A binder at this site has to cover hydrophobic side chains and satisfy the backbone of exposed strands while passing among charges of both signs. The target is the plasmid maintenance system killer protein of Posidoniimonas corsicana, and the binder is a nanobody.

Target sequence: MEVRHVDSDLEDAERNPEYRGALDRKRLRDFRKVMNVLRQVSNETELLRFRSLNYERLKGKRKHEHSVRTNKQWRLIFEIEKRGGPNNNVLVIKGIEDYH

Starting nanobody: QVQLVESGGGSVQAGGSLRLSCAASGNTSSLYAMGWFRQGPGKEREGVASITIDTGRTYYTDSVKGRFTISQDNAKNTIYLQMNSLKPEDTAMYFCAGTRRRYYGGLLISVFDYWGRGTQVTVSS

Predicted complex (target, then binder):
């Protein structure tokens, strides 16, 4: 899917092989693996095929947010912008949070 | 459990400066980050700047980069926002916020659990 970053440190983390920001080496590796999957799928429902990602839509006040796990402790938060068809949606990367 | 009190808001002409302060009190020793958020008339609340307490790492929204500076005084459990070259579009209620949760993405509003009542900043042309 198409991806848009709202945080410049996370954009640098995905795109820059010389990255020296907030993510340590382990979290960076996990983040890049998940981003690679997000860029390769045609739509968000395909994320359900990746059991380890534990894709879900958040609830309540966060119902506009979607998550995939980067590991057992951390999850990537994104929103979805609709662009006139299920395969044209854009993932807006919001951040990575400890979900425990 | 954590109380946040903002101060330093007011009215200023475009091009002017203001400095906001936010004092944290209560059980502050485990705060991971603090930051500033703002809500303009008819707009959604948005992130302005944040600081990671342990590292001092700072984050800014694009519209304030080069004009605003967030800083901290850990001995006083206080953060500051120095706002220079103010524009009418900076007019908003400014909220201090804090979190104990670790996160990446410096302005991820949904992780911030502690909020002040806000201080008004008004920039006239």

All structures here are predicted, and every binding outcome is computed from them, not measured. Numbering is sequential along each chain, and mutations are always in the binder. Positions 57 and 59 lie in CDR2, the others in CDR3. Each candidate is made from, and compared with, the working design, the best so far.

## Candidate 1

Q: Y59 grazes target D7 and A22. Y104 rests against target A22, L23, R27, W74 and I96, hydrogen bonding to R27 and, backbone to backbone, to I96. What do Y59→F and Y104→F do?

A: Predicted binding is about the same, so the working design stays. F59 meets target D7, and F104 loses only the R27 hydrogen bond, suggesting that the ring matters more than its hydroxyl.

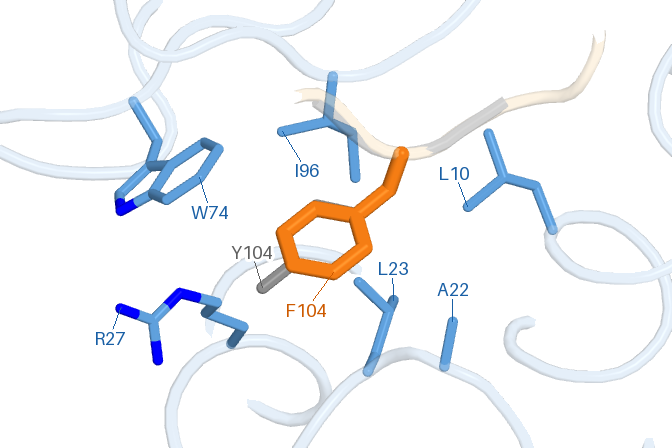
Y104→F, old side chain gray and new orange, with target A22, L23, R27, W74 and I96 in blue. Only one of the repeated predictions is pictured each time, with dashes for its possible hydrogen bonds; the text follows the consensus of the predictions, so the two can differ.

## Candidate 2

Q: R102 lies against target W74, near R27, and bonds to the D98 backbone. S110 touches target R62 and hydrogen bonds to E65. How do R102→Q and S110→D fare?

A: The pair is computed to be unfavorable. Q102 keeps the packing and backbone bond. D110 forms a salt bridge with target R62 but approaches E65, whose repulsion may outweigh that gain.

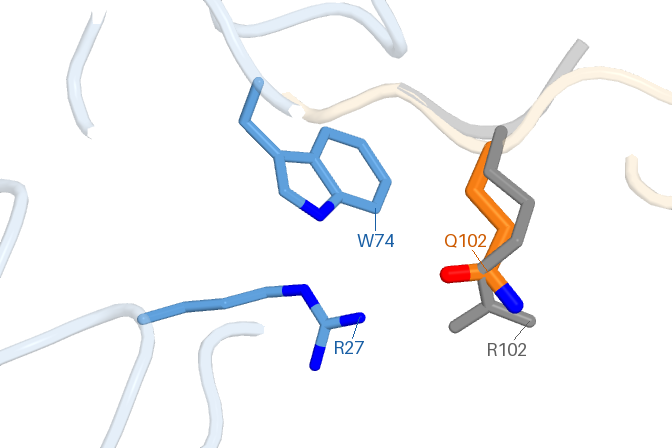
R102→Q with target R27 and W74.

## Candidate 3

Q: R102 and Y104 both touch target W74 and pair with the target's backbone. What follows from R102→P and Y104→W?

A: Predicted binding is far weaker, and no reliable bound structure emerges. Proline may constrain the loop, or tryptophan may be too bulky.

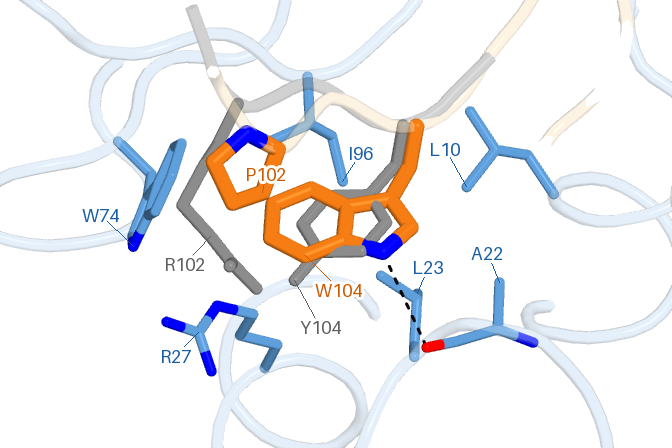
R102→P and Y104→W with target L23, R27, W74 and I96.

## Candidate 4

Q: R57 forms a salt bridge with target D9 and touches G21 and A22. G105 skims target D7, L10, K94 and G95. What about R57→V and G105→V?

A: This is computed to be highly unfavorable, leaving the binder's placement uncertain. Valine cannot form the salt bridge, and at 105 it may crowd a close backbone approach.

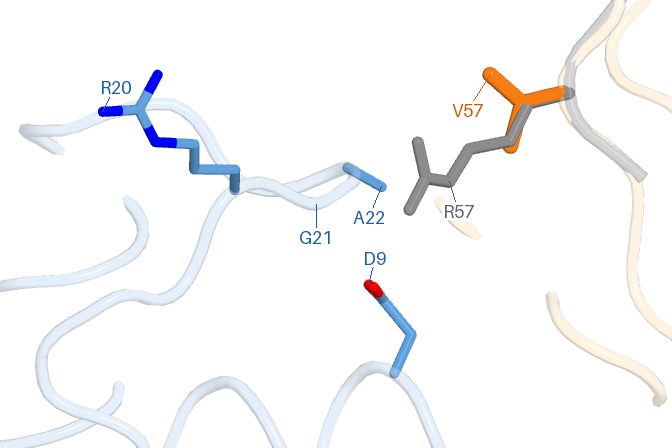
R57→V, overlaid on the working design's pose, with target D9, G21 and A22.

## Candidate 5

Q: Y104 covers the hydrophobic patch around target W74, and G105 passes target G95. How do Y104→T and G105→V perform?

A: Much weaker binding is predicted, with no dependable pose. Threonine probably covers too little of the patch, and valine may again lack room.

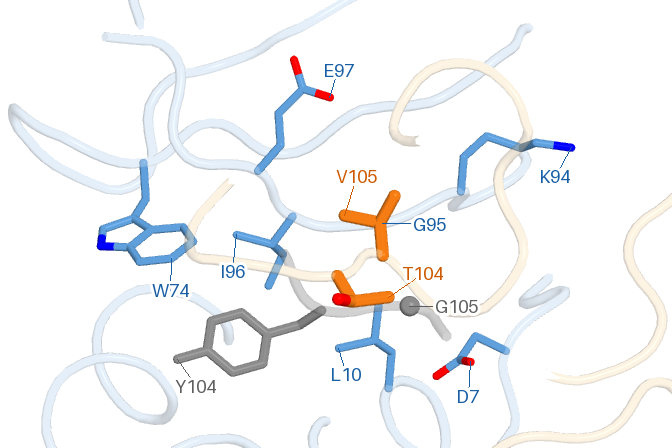
Y104→T and G105→V, overlaid on the working design's pose, with target L10, W74, G95 and I96.

## Candidate 6

Q: Y59 brushes target D7 and A22, while Y103 leans on target E97. What comes of Y59→N and Y103→M?

A: Predicted binding is far weaker. N59 only grazes target D7, and M103 only grazes target W74 and I96. Binder L108 and S110 gain contacts, but R102 loses its backbone bond to target D98, so the loop may have shifted.

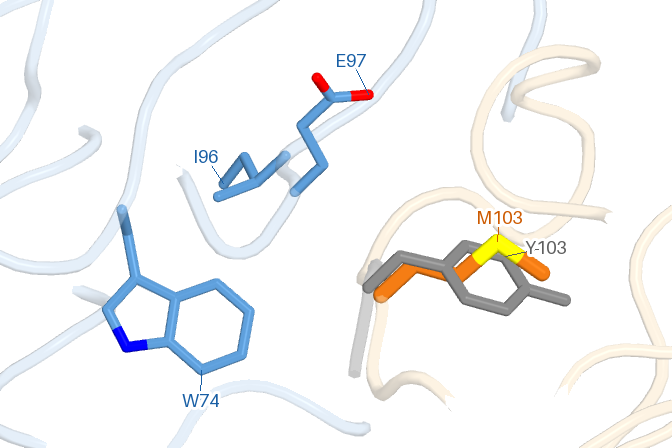
Y103→M with target W74, I96 and E97.

## Candidate 7

Q: Y104 sits against target L23 and W74, and the G106 backbone hydrogen bonds to target D7. What happens with Y104→I and G106→F?

A: Together they are computed to be very unfavorable, and the bound geometry is uncertain. Losing either the flat ring or glycine's flexibility could be responsible.

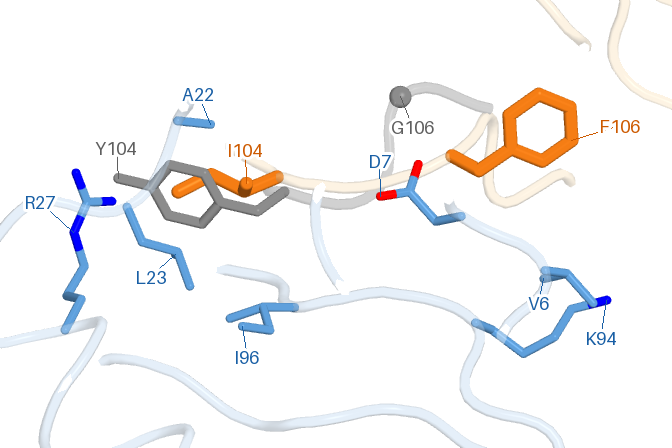
Y104→I and G106→F with target D7, L23, R27, K94 and I96.

## Candidate 8

Q: L108 covers target K94 and G95, and S110 contacts target R62 and E65. What do L108→T and S110→N bring?

A: They make predicted binding much weaker, without a trustworthy pose. Threonine offers less hydrophobic surface, and asparagine may fit poorly where serine sat.

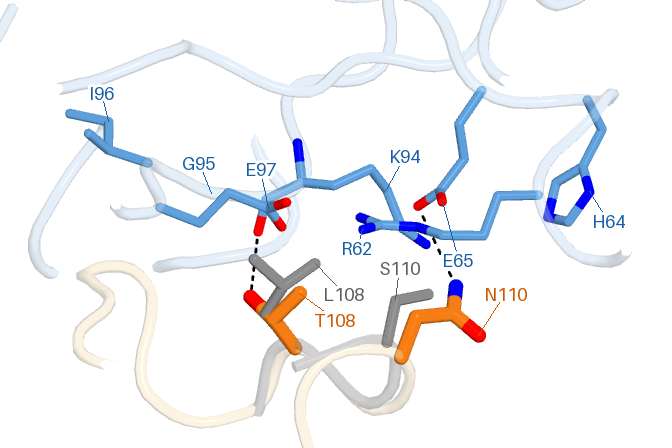
L108→T and S110→N with target R62, E65, K94 and G95.

## Candidate 9

Q: Y59 lies loosely by target D7 and A22, while R102 engages target W74 and D98. How do Y59→K and R102→Y compare?

A: Far weaker binding is predicted. With no reliable contacts to inspect, the cause remains open.

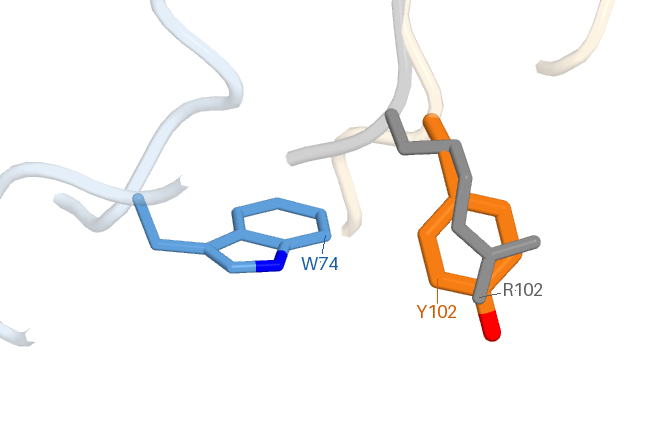
R102→Y, overlaid on the working design's pose, with target W74.

## Candidate 10

Q: Y59 hardly reaches target D7 and A22, whereas S110 touches target R62 and bonds to E65. What results from Y59→F and S110→G?

A: Predicted binding is stronger, and this becomes the working design. F59 settles against target V6 and D7, while G110 skims target K61 and R62. Binder G106 trades its bond to target D7 for one to the K94 backbone, and Y104 loses its packing against target I96. Glycine may let the loop resettle, though neither mutation is tested alone.

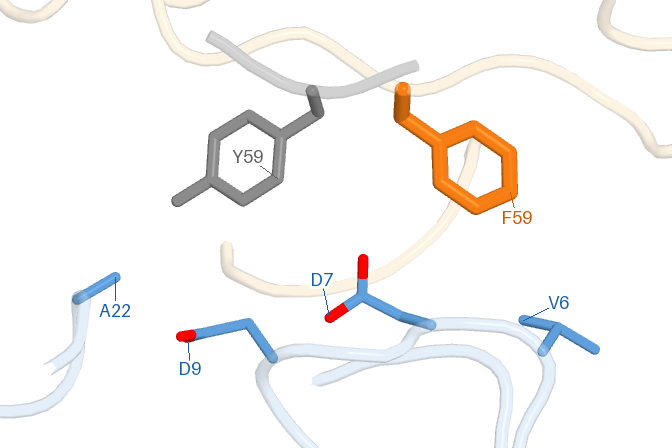
Y59→F with target V6, D7, D9 and A22.

## Candidate 11

Q: L108 now rests on target I77, K94 and G95, with G110 close to target K61 and R62. What about L108→T and G110→N?

A: The pair is computed to be strongly unfavorable, with no convincing pose. As in candidate 8, lost hydrophobic cover or crowding at 110 is plausible.

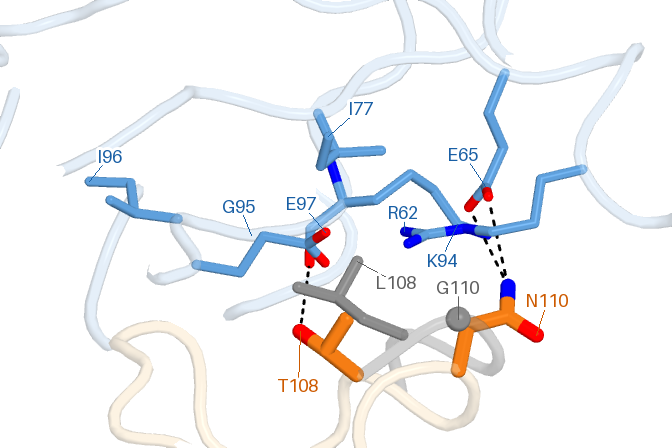
L108→T and G110→N with target R62, E65, I77, K94 and G95.

## Candidate 12

Q: Y104 contacts target A22, L23, R27 and W74, and G110 grazes target R62. How do Y104→V and G110→W fare?

A: Predicted binding is much weaker, and the binder cannot be placed reliably. Valine probably underfills the patch, while tryptophan may obstruct the loop.

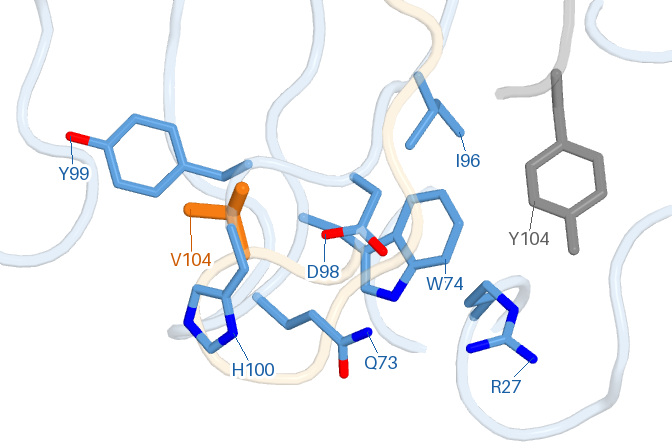
Y104→V, overlaid on the working design's pose, with target R27, W74 and I96.

## Candidate 13

Q: R102 meets target W74 and D98, and Y104 hydrogen bonds to target R27 from the hydrophobic patch. What do R102→P and Y104→F do?

A: Weaker binding is predicted. Both residues keep their packing and backbone bonds, though the R27 hydrogen bond goes. Since F104 is tolerated in candidate 1, proline is the likelier cause, but the contacts do not show why.

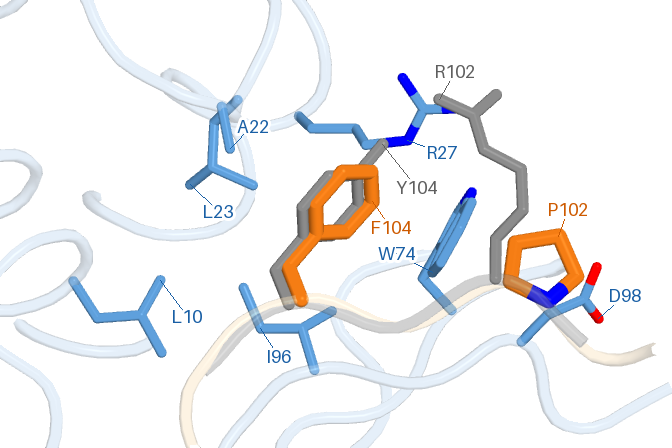
R102→P and Y104→F with target R27, W74, I96 and D98.

## Candidate 14

Q: R101, although near target R62 and R75, forms a salt bridge with target E97 and bonds to the D98 backbone. R102 lies on target W74. What follows from R101→Y and R102→Q?

A: The change is computed to be highly unfavorable, giving no dependable structure. Removing both positive charges may sacrifice attraction to the acidic target E97 and D98.

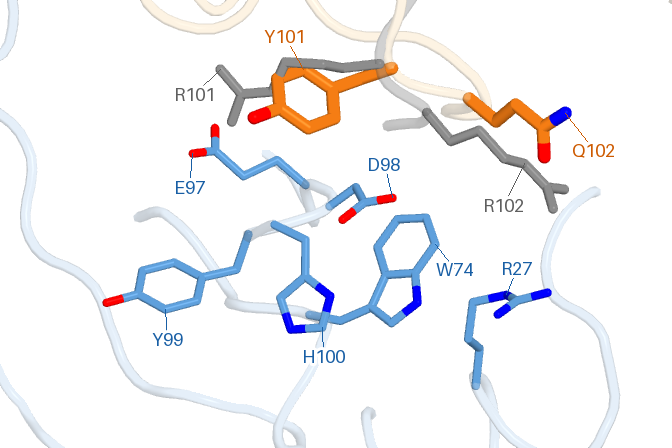
R101→Y and R102→Q, overlaid on the working design's pose, with target W74, E97 and D98.

## Candidate 15

Q: Y104 lies against target L23 and W74, while G105 brushes target L10 and G95. What happens when Y104→G and G105→Y move the ring along by one position?

A: Predicted binding is far weaker, and the pose is uncertain. The swap probably empties the patch and puts bulk where there is little space.

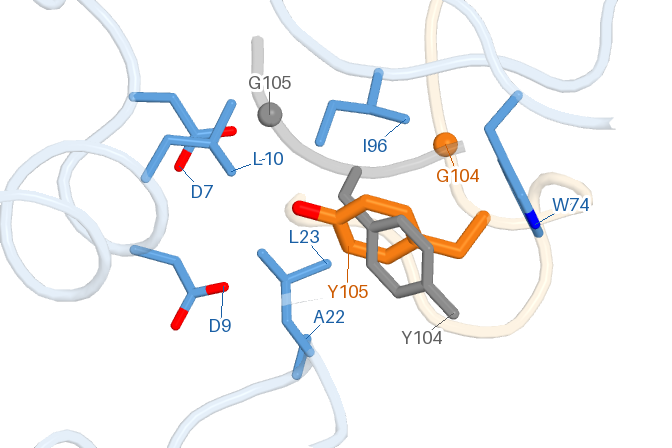
Y104→G and G105→Y with target D7, L10, L23, W74 and I96.

## Candidate 16

Q: R57 pairs with target D9 and touches A22. L108 covers target I77, K94 and G95. How do R57→H and L108→F perform?

A: They are computed to be favorable, and both enter the working design. H57 makes no lasting contact, while F108 keeps leucine's partners and adds target E97. The G110 backbone now bonds to target R62, and Y104 regains its packing on target I96, though G106 loses its bond to target K94. Broader cover by phenylalanine may explain the gain, but its effect is not isolated.

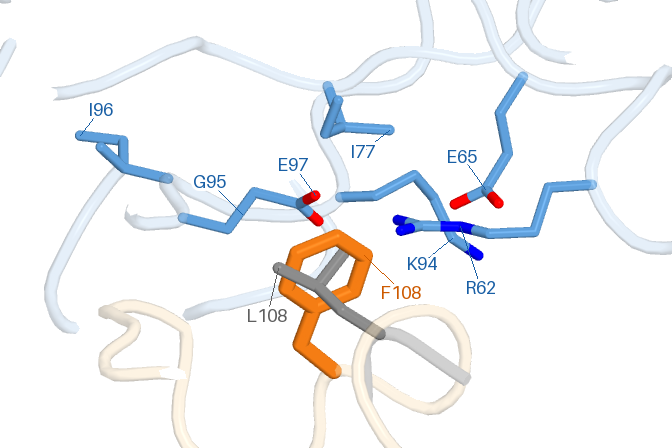
L108→F with target I77, K94, G95 and E97.

## Candidate 17

Q: G105 skims target D7, L10, K94 and G95, and the G110 backbone bonds to target R62. What comes of G105→H and G110→R?

A: Much weaker binding is predicted, without a reliable pose. Histidine may not fit, and arginine could crowd or repel target R62.

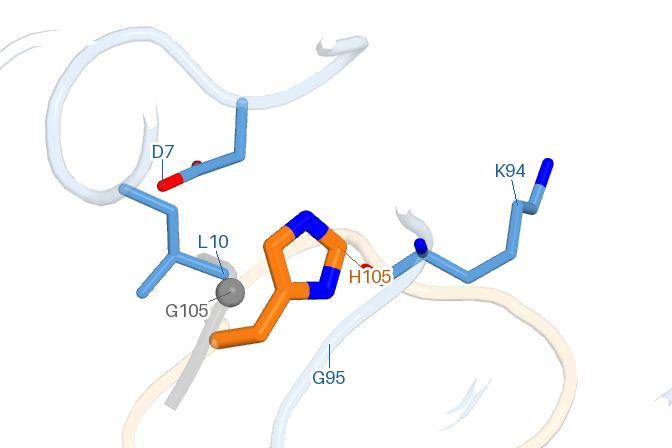
G105→H, overlaid on the working design's pose, with target D7, L10, K94 and G95.

## What the target wants

Candidate 16 is the best overall. It carries R57→H, Y59→F, L108→F and S110→G, and its predicted binding is far stronger than the starting nanobody's.

Final sequence: QVQLVESGGGSVQAGGSLRLSCAASGNTSSLYAMGWFRQGPGKEREGVASITIDTGHTFYTDSVKGRFTISQDNAKNTIYLQMNSLKPEDTAMYFCAGTRRRYYGGLFIGVFDYWGRGTQVTVSS

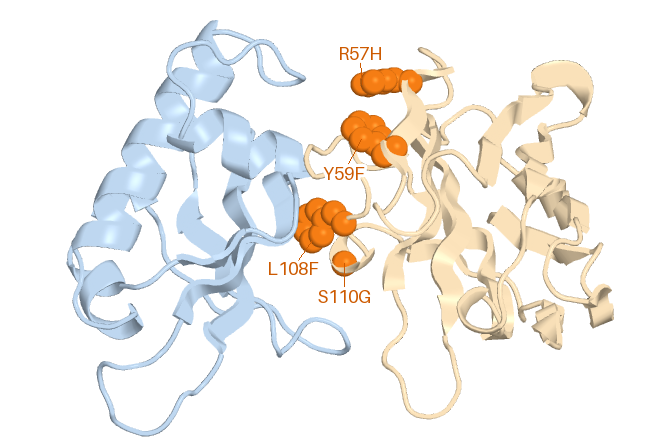
The final complex, target pale blue and binder pale orange, with side chains that differ from the start as orange spheres.

The predictions favor a CDR3 that pairs with the target's strand, through backbone bonds from R102 to target D98 and from Y104 to target I96. Arginines at 101 and 102 form salt bridges with target E97 and D98, and Y103 rests on target E97. Position 104 suits tyrosine, or apparently phenylalanine, over target A22, L23, W74 and I96. Position 108 suits a large hydrophobic side chain over target I77, K94 and G95, and 110 suits glycine. In CDR2, phenylalanine fits at 59, and the salt bridge from 57 appears dispensable.

Because the mutations come in pairs, individual warnings are inferences. The predictions disfavor nonaromatic residues at 104, threonine at 108, bulky or charged side chains at 110, and replacing R101, R102, Y103 or the glycines at 105 and 106.